The target is the UPF0225 protein CGSHiGG_04185 from Haemophilus influenzae.

Target sequence: MSEISTALSEDCPCQSSHHYADCCGKFHLRQAFPETAEQLMRSRYTAYVLKNIPYIVVTTVPSQQTLLKPRLLQEWADNTTWLGLEILKTESLTKTQSAVEFKAIFQGEECEQAHQERSIFVKIEDRWYFVDPTVSLPTMKQPCVCGSGKKFKHCCGGFL

Starting minibinder sequence: MKILKRLLRRFRKKYPGKLSIYFYIKLYEFYKEYKKRNGEVNESELEKEFRKMAKEYLKRYRRR

Here is the predicted structure of the unmutated complex.
């Protein structure tokens, strides 16, 4: 992608104070994998800035990936100019689930606006994934989206 | 698109920190389908539908 190639020589959009190549870029190029939910969250933010929707898809919980609408995500990314990211809080909820609360700044029609969110992430086979709260979630009694075999309400669903 | 952006701004103000970016993307999807079906956008009617969607979402994922 030409946007990724150009960004390799620049500071990372996630505002970690590292160059893109040494921060989110290595994850986008699959040279390494995020070791924490925060690293994953930063890399997904940067993916939206660079309009790298394939990265958004492959880093969503596997059971949800085929339910995403990549064209819709692309349109949203194309119509949003992100301006900055601030990590407000990180929480280790269990050994395999973490929350990241963040504030992302984007360009509104008249002024900068902020989006604040608490996102849930789950580690599956040593890889972190985003749990999409809007994509066809199981009922609270059905198995969790993470593949643990636990009921959703006693697993990822309890933290959403 | 002006109507959509105005409504999304209202929702960000009304539900600060409570709605995922992916929920806003679903509002955008709804807007697109609404506009296709109806041609023109009635802001009051669209806001009513968005409120229903937000209430259902928030009922599922309570903050506290």
């Amino acid at each position: 992608m030409s946007e990724i190639s150009t960004a390799l020589s620049e500071d990372c959009p996630c505002q970690s104070s590292h160059h893109y190549a040494d921060c989110c870029g290595k994850f986008h190029l699959r040279q390494a994998f995020p070791e924490t939910a925060e690293q994953l969250m930063r890399s997904r933010y940067t993916a939206y800035v660079l309009k790298n929707i394939p990265y958004i898809v492959v880093t969503t919980v596997p059971s949800q990936q085929t339910l995403l609408k990549p064209r819709l995500l692309q349109e949203w990314a194309d119509n949003t100019t992100w301006l900055g990211l601030e990590i407000l809080k990180t929480e280790s909820l269990t050994k395999t689930q973490s929350a990241v609360e963040f504030k992302a700044i984007f360009q509104g029609e008249e002024c900068e606006q902020a989006h604040q969110e608490r996102s849930i992430f789950v580690k599956i086979e040593d890889r972190w994934y985003f749990v999409d709260p809007t994509v066809s979630l199981p009922t609270m009694k059905q198995p969790c989206v993470c593949g643990s075999g636990k009921k959703f309400k006693h697993c990822c669903g309890g933290f959403l | 698109m002006k109507i959509l952006k105005r409504l999304l701004r209202r929702f960000r103000k009304k539900y600060p920190g409570k709605l995922s970016i992916y929920f806003y993307i679903k509002l955008y999807e709804f807007y697109k389908e609404y506009k296709k079906r109806n041609g023109e956008v009635n802001e009051s009617e669209l806001e009513k539908e968005f409120r229903k969607m937000a209430k259902e979402y928030l009922k599922r994922y309570r903050r506290r």

All structures and effects on binding described here are computed predictions, not measurements.

## Round 1: positions 9, 12 and 20

R9Y+R12F+S20I replaces polar binder residues with more hydrophobic ones. R9 rests against the target's Q113, R12 meets F106 and hydrogen-bonds to Q113, and S20 hydrogen-bonds to E117. The takeaway is that predicted binding deteriorates sharply, so the starting design remains the baseline.

The variant has no reliable placement on the target. Lost hydrogen bonds and added bulk are both plausible causes.

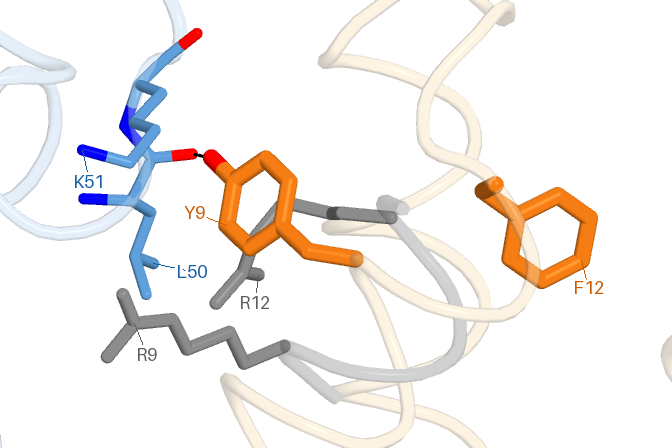
R9Y+R12F near target L50 and K51, with the old binder laid onto the new pose, old side chains in gray, new ones in orange and target residues in blue. Throughout, dashed lines are the polar contacts of just the one model drawn; only those that persist from model to model count as bonds in the text.

## Round 2: positions 22, 24 and 29

Y22S+Y24V+E29N shortens side chains on the binder's second helix. Y22 hydrogen-bonds to target R44 and Y48 amid L73, F130, D132 and T134. Y24 lies against target W76 and H115, while E29 touches L72 and forms a salt bridge with K69. If these substitutions are made, the binder is expected to bind worse, and they are dropped.

S22 hydrogen-bonds to target D132, but V24 loses H115 and N29 loses K69. Reduced packing and the missing charge pair probably outweigh the gains.

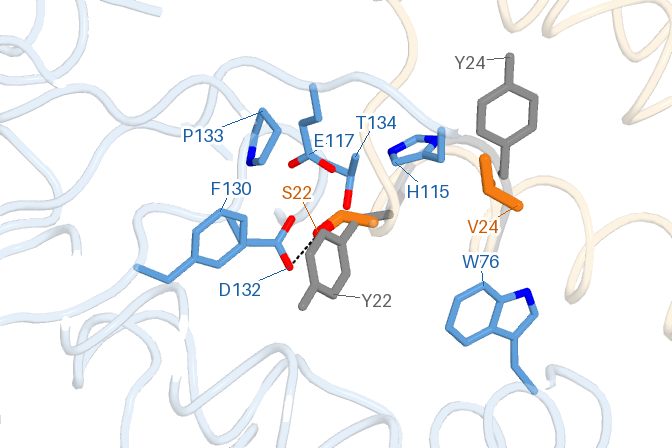
Y22S+Y24V with target W76, H115, F130, D132 and T134.

## Round 3: positions 8, 26 and 60

L8K+K26Y+R60V alters each binder helix. L8 sits against target W76, K26 against T134, and R60 only grazes L137. Adding these substitutions should make binding far weaker, so the baseline stays.

No dependable pose emerges. One possible cost is placing a charge where leucine offers the target's tryptophan a nonpolar surface.

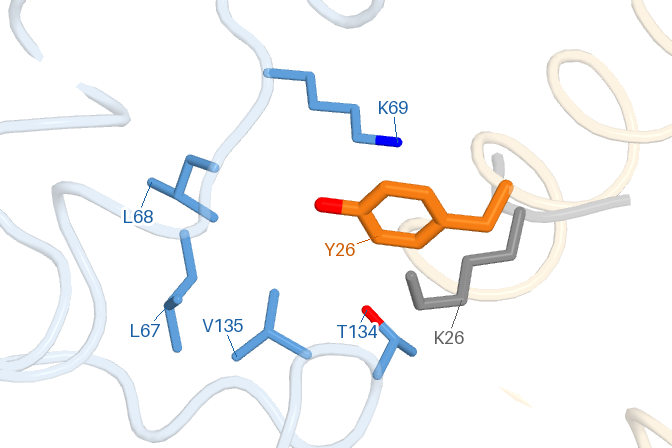
K26Y with target L67, L68, K69, T134 and V135.

## Round 4: positions 5, 19 and 26

In K5E+L19E+K26Y, the outgoing K5 contacts target E109, L19 brushes H115 and Q116, and K26 meets T134. The combination renders the modelled binder much less sticky toward the target and is discarded.

Its position is uncertain. Binder E5 may repel target E109, although K26Y, shared with round 3, is also suspect.

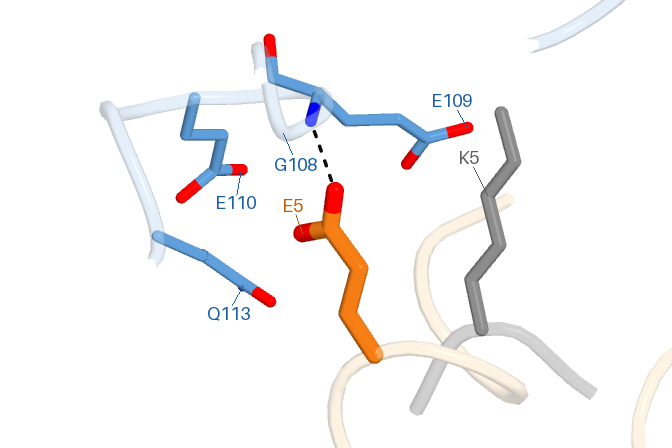
K5E with target G108, E109, E110 and Q113.

## Round 5: positions 25, 32 and 61

I25F+K32S+Y61W enlarges I25, which nestles against target L72 and W76, and removes K32, the salt-bridge partner of target E75. Binder Y61 hydrogen-bonds to the backbone of target P133 and touches L137 and L160. Taken together, the substitutions appear to strongly disfavor predicted binding, and none is kept.

Without a credible pose, the new contacts are unknown. The larger rings may fit poorly.

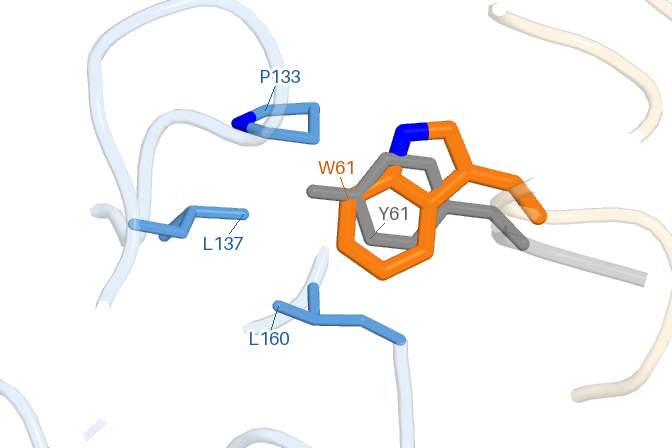
Y61W with target P133, L137 and L160.

## Round 6: positions 9, 20 and 25

R9L+S20R+I25L changes the residues facing target Q113, E117 and the L72–W76 patch, respectively. The verdict is that computed binding deteriorates greatly, leaving the baseline in place.

Again the binder cannot be placed reliably. As in round 1, the small S20 gives way to something larger, though even reshaping I25 into its isomer could disturb packing.

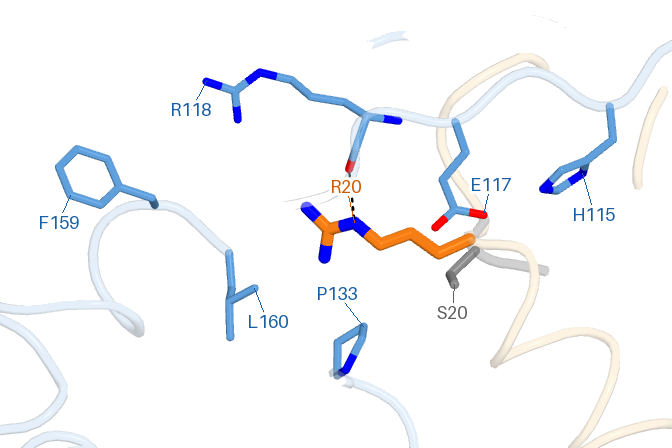
S20R with target H115, E117, R118 and P133.

## Round 7: positions 9 and 36

R9S+K36A trims R9, which leans on target Q113, and K36, which has no persistent partner. If this pair is substituted, the binder is predicted to bind slightly better, and it becomes the baseline.

S9 hardly reaches target Q113 and A36 still has no steady contact, so the contacts do not explain the gain.

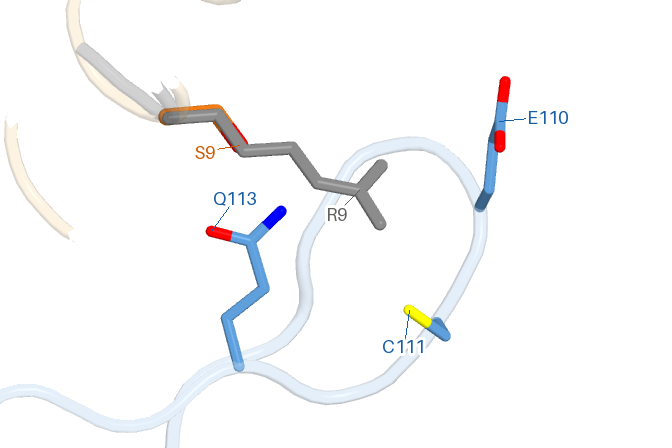
R9S with target E110, C111 and Q113.

## Round 8: positions 12, 21 and 22

R12Y+I21E+Y22S replaces R12 beside target F106, I21 among W76, W82 and H115, and Y22 with its hydrogen bonds to R44 and Y48. Adding these substitutions should make binding far tighter, according to the prediction, and all pass into the baseline.

Y12 contacts target H115 as well as F106. E21 preserves isoleucine's packing and backbone hydrogen bonds to target H115 and E117, and adds a hydrogen bond to W76. S22 bonds to target D132, while binder S9 bonds to Q113 and the binder's G17 backbone pairs with that of Q116.

Glutamate may suit this site because its stem can pack while its tip accepts a hydrogen bond. No substitution is isolated, however, and Y22S also appears in the unfavorable round 2.

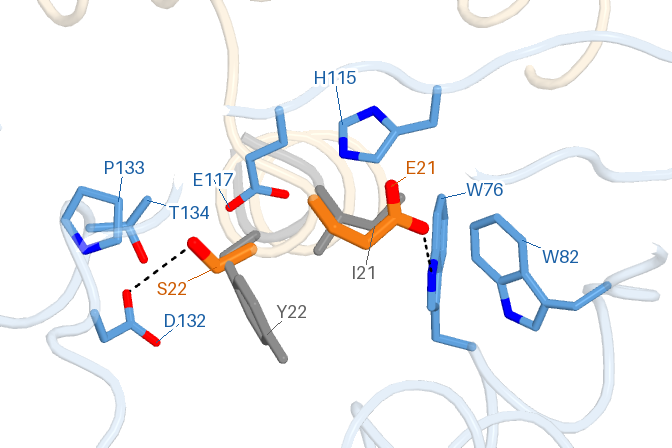
I21E+Y22S with target W76, W82, H115, E117 and D132.

## Round 9: positions 12, 20 and 29

Y12V+S20R+E29F affects Y12 against target F106 and H115, S20 against E117 and P133, and E29 in its salt bridge with K69. The set renders the binder far less sticky in the model and is not retained.

V12 loses target H115, F29 touches K69 without pairing charges, and R20 bonds to the R118 backbone. Backbone hydrogen bonds from binder G17 to target Q116 and binder E21 to target H115 disappear, suggesting that the binder's loop is displaced.

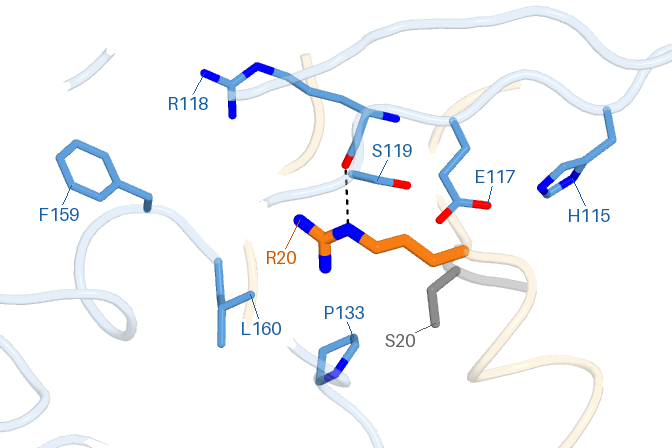
S20R with target H115, E117, R118, S119 and P133.

## Round 10: positions 12, 32 and 62

Y12R+K32L+R62P replaces Y12 at target F106 and H115, K32 at E75, and R62, which lacks a regular contact. Taken as a set, it appears binding-neutral in the prediction, and the baseline is unchanged.

R12 keeps target F106 and hydrogen-bonds to H115, while L32 forfeits the salt bridge. Binder R63 and R64 gain hydrogen bonds to the target backbone at G158 and R118, perhaps offsetting that loss.

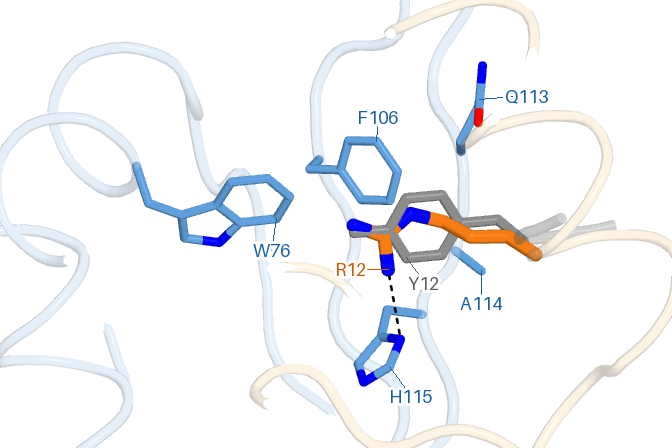
Y12R with target W76, F106, Q113 and H115.

## Round 11: positions 5, 22 and 60

Before K5F+S22E+R60E, binder K5 touches target E109, S22 hydrogen-bonds to D132, and R60 skims L137, P138 and M140. The upshot is that predicted binding deteriorates steeply, and the variant is set aside.

No trustworthy pose results. Repulsion between binder E22 and target D132 is a reasonable, unproven explanation.

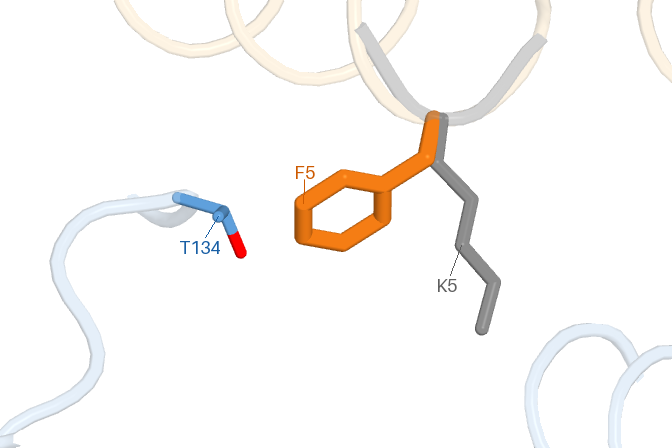
K5F near target T134, with the old binder laid onto the new pose.

## Round 12: positions 12, 21 and 62

Y12R+E21Q+R62P changes Y12 at target F106 and H115, E21 among W76, W82 and H115, and the unengaged R62. If these substitutions are made, the binder is expected to bind slightly better, and this becomes the baseline.

R12 retains target F106, and P62 stays free. Q21 keeps the hydrogen bond to target W76 and both backbone bonds, now packing against Y48 and W76. A neutral amide may sit more comfortably near target E117, but this variant also differs from round 10 in keeping binder K32.

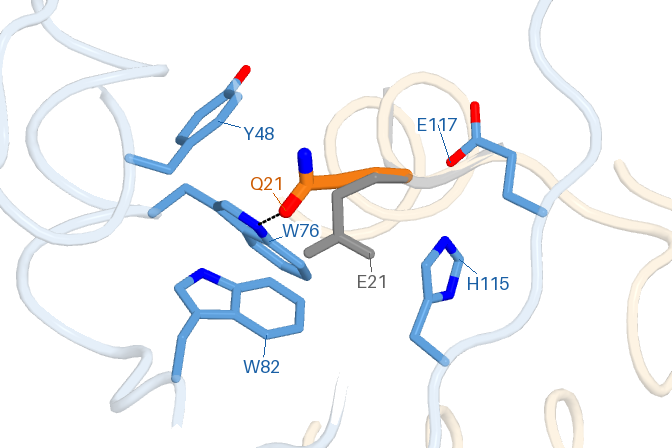
E21Q with target Y48, W76, W82, H115 and E117.

## Round 13: positions 32, 57 and 60

K32Y+Y57F+R60K involves K32, paired with target E75, and Y57, resting on P133. Binder R60 now lies along target L137 and hydrogen-bonds to the P138 backbone. Adding this set should make modelled binding much weaker, so the baseline stands.

F57 contacts target P133 and T134, but Y32 and K60 scarcely touch the target. Binder Y28 and Y61 also lose their hydrogen bonds to target E75 and P133. Lysine preserves arginine's charge but may lack the reach and bonding geometry useful here.

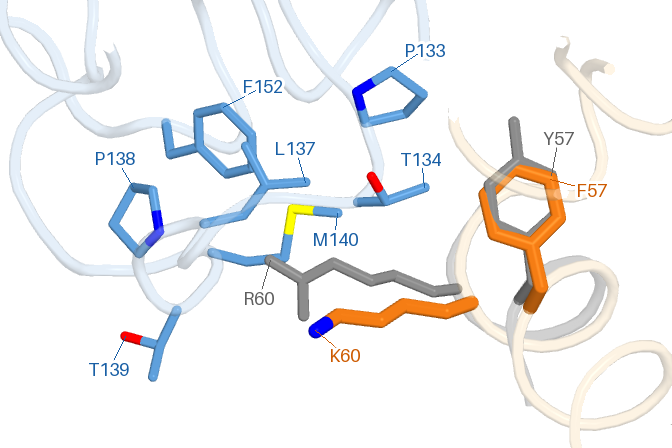
Y57F+R60K with target P133, T134, L137, P138 and M140.

## Round 14: positions 21 and 57

Q21E+Y57F alters Q21, next to target Y48 and W76, and Y57, next to P133. The pair renders the binder about as sticky as before in the prediction and is not adopted.

E21 hydrogen-bonds to target W76, and F57 still covers P133. The tyrosine hydroxyl seems dispensable, which points toward K32Y or R60K as the liability in round 13.

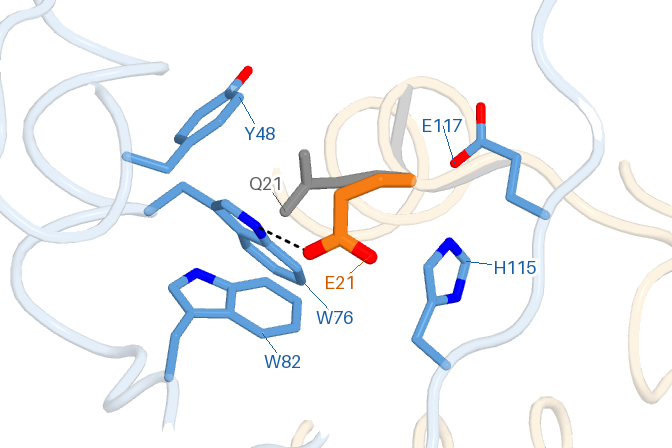
Q21E with target Y48, W76, W82, H115 and E117.

## Round 15: positions 21 and 28

Q21M+Y28L replaces Q21, hydrogen-bonded to target W76, and Y28, which spans L72, E75 and W76 and hydrogen-bonds to E75. Taken together, these appear neutral for computed binding, and the baseline holds.

M21 fits against target Y48, W76, W82 and H115 with its backbone bonds intact, and L28 keeps tyrosine's packing partners. Nonpolar contact may compensate for the lost side-chain hydrogen bonds.

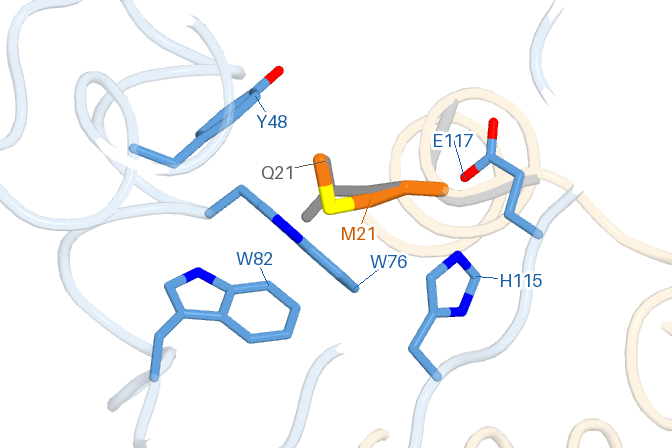
Q21M with target Y48, W76, W82, H115 and E117.

## Round 16: positions 24, 28 and 57

Y24L+Y28K+Y57R removes the rings of Y24 at target W76 and H115, Y28 at L72, E75 and W76, and Y57 at P133. The takeaway is that expected binding deteriorates severely, and the substitutions are rejected.

The binder finds no convincing pose. Stripping so much aromatic surface while adding charges probably undermines its packing.

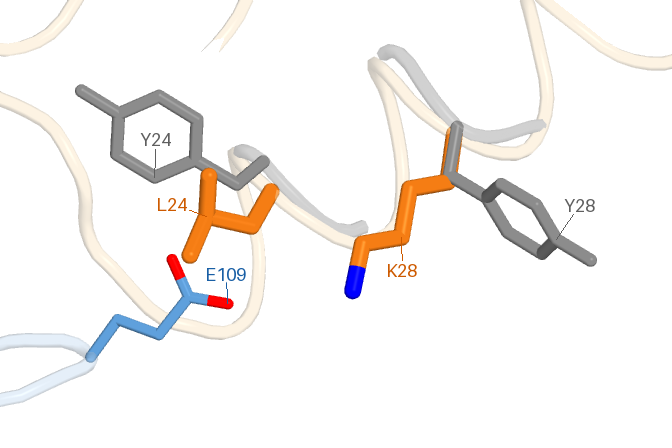
Y28K+Y24L near target E109, with the old binder laid onto the new pose.

## What the predictions favor

The best design is the baseline from round 12, predicted to bind far better than the start. It carries R9S+I21Q+Y22S+K36A+R62P, with position 12 back to arginine.

Final sequence: MKILKRLLSRFRKKYPGKLSQSFYIKLYEFYKEYKARNGEVNESELEKEFRKMAKEYLKRYPRR

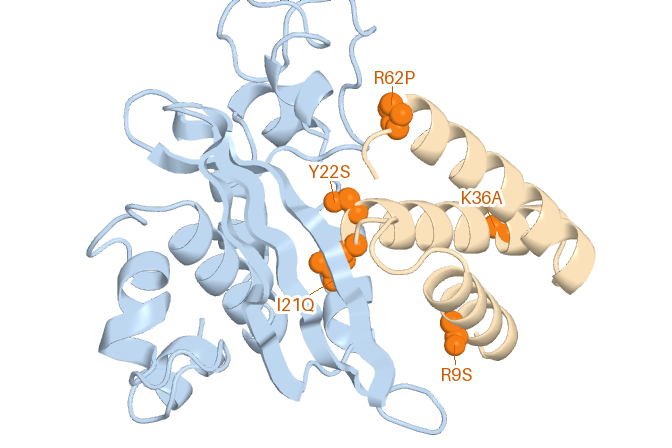
The whole final complex, with the target in pale blue, the binder in pale orange and side chains that differ from the start as orange spheres.

The predictions favor nonpolar cover for the target's L72–W76 patch, supplied by binder L8, Y24, I25 and Y28, with leucine also tolerated at 28. Binder position 21 bonds through its backbone to target H115 and E117, and accommodates the long, flexible side chains of glutamine, glutamate or methionine. Small serines flank it in the best design, with S22 bonding to target D132.

Around this center, the favored binder pairs K5, E29 and K32 with the opposite charges of target E109, K69 and E75. Aromatic residues at binder positions 57 and 61 cover target P133, and binder R60 reaches the target's P138 backbone. Arginine or tyrosine serves at position 12 against target F106.

The predictions caution against bulk at binder position 20, acids at 5 or 22, tyrosine at 26, and replacement of Y24, I25, E29 or R60. Each warning comes from combined substitutions, so the individual costs remain inferred.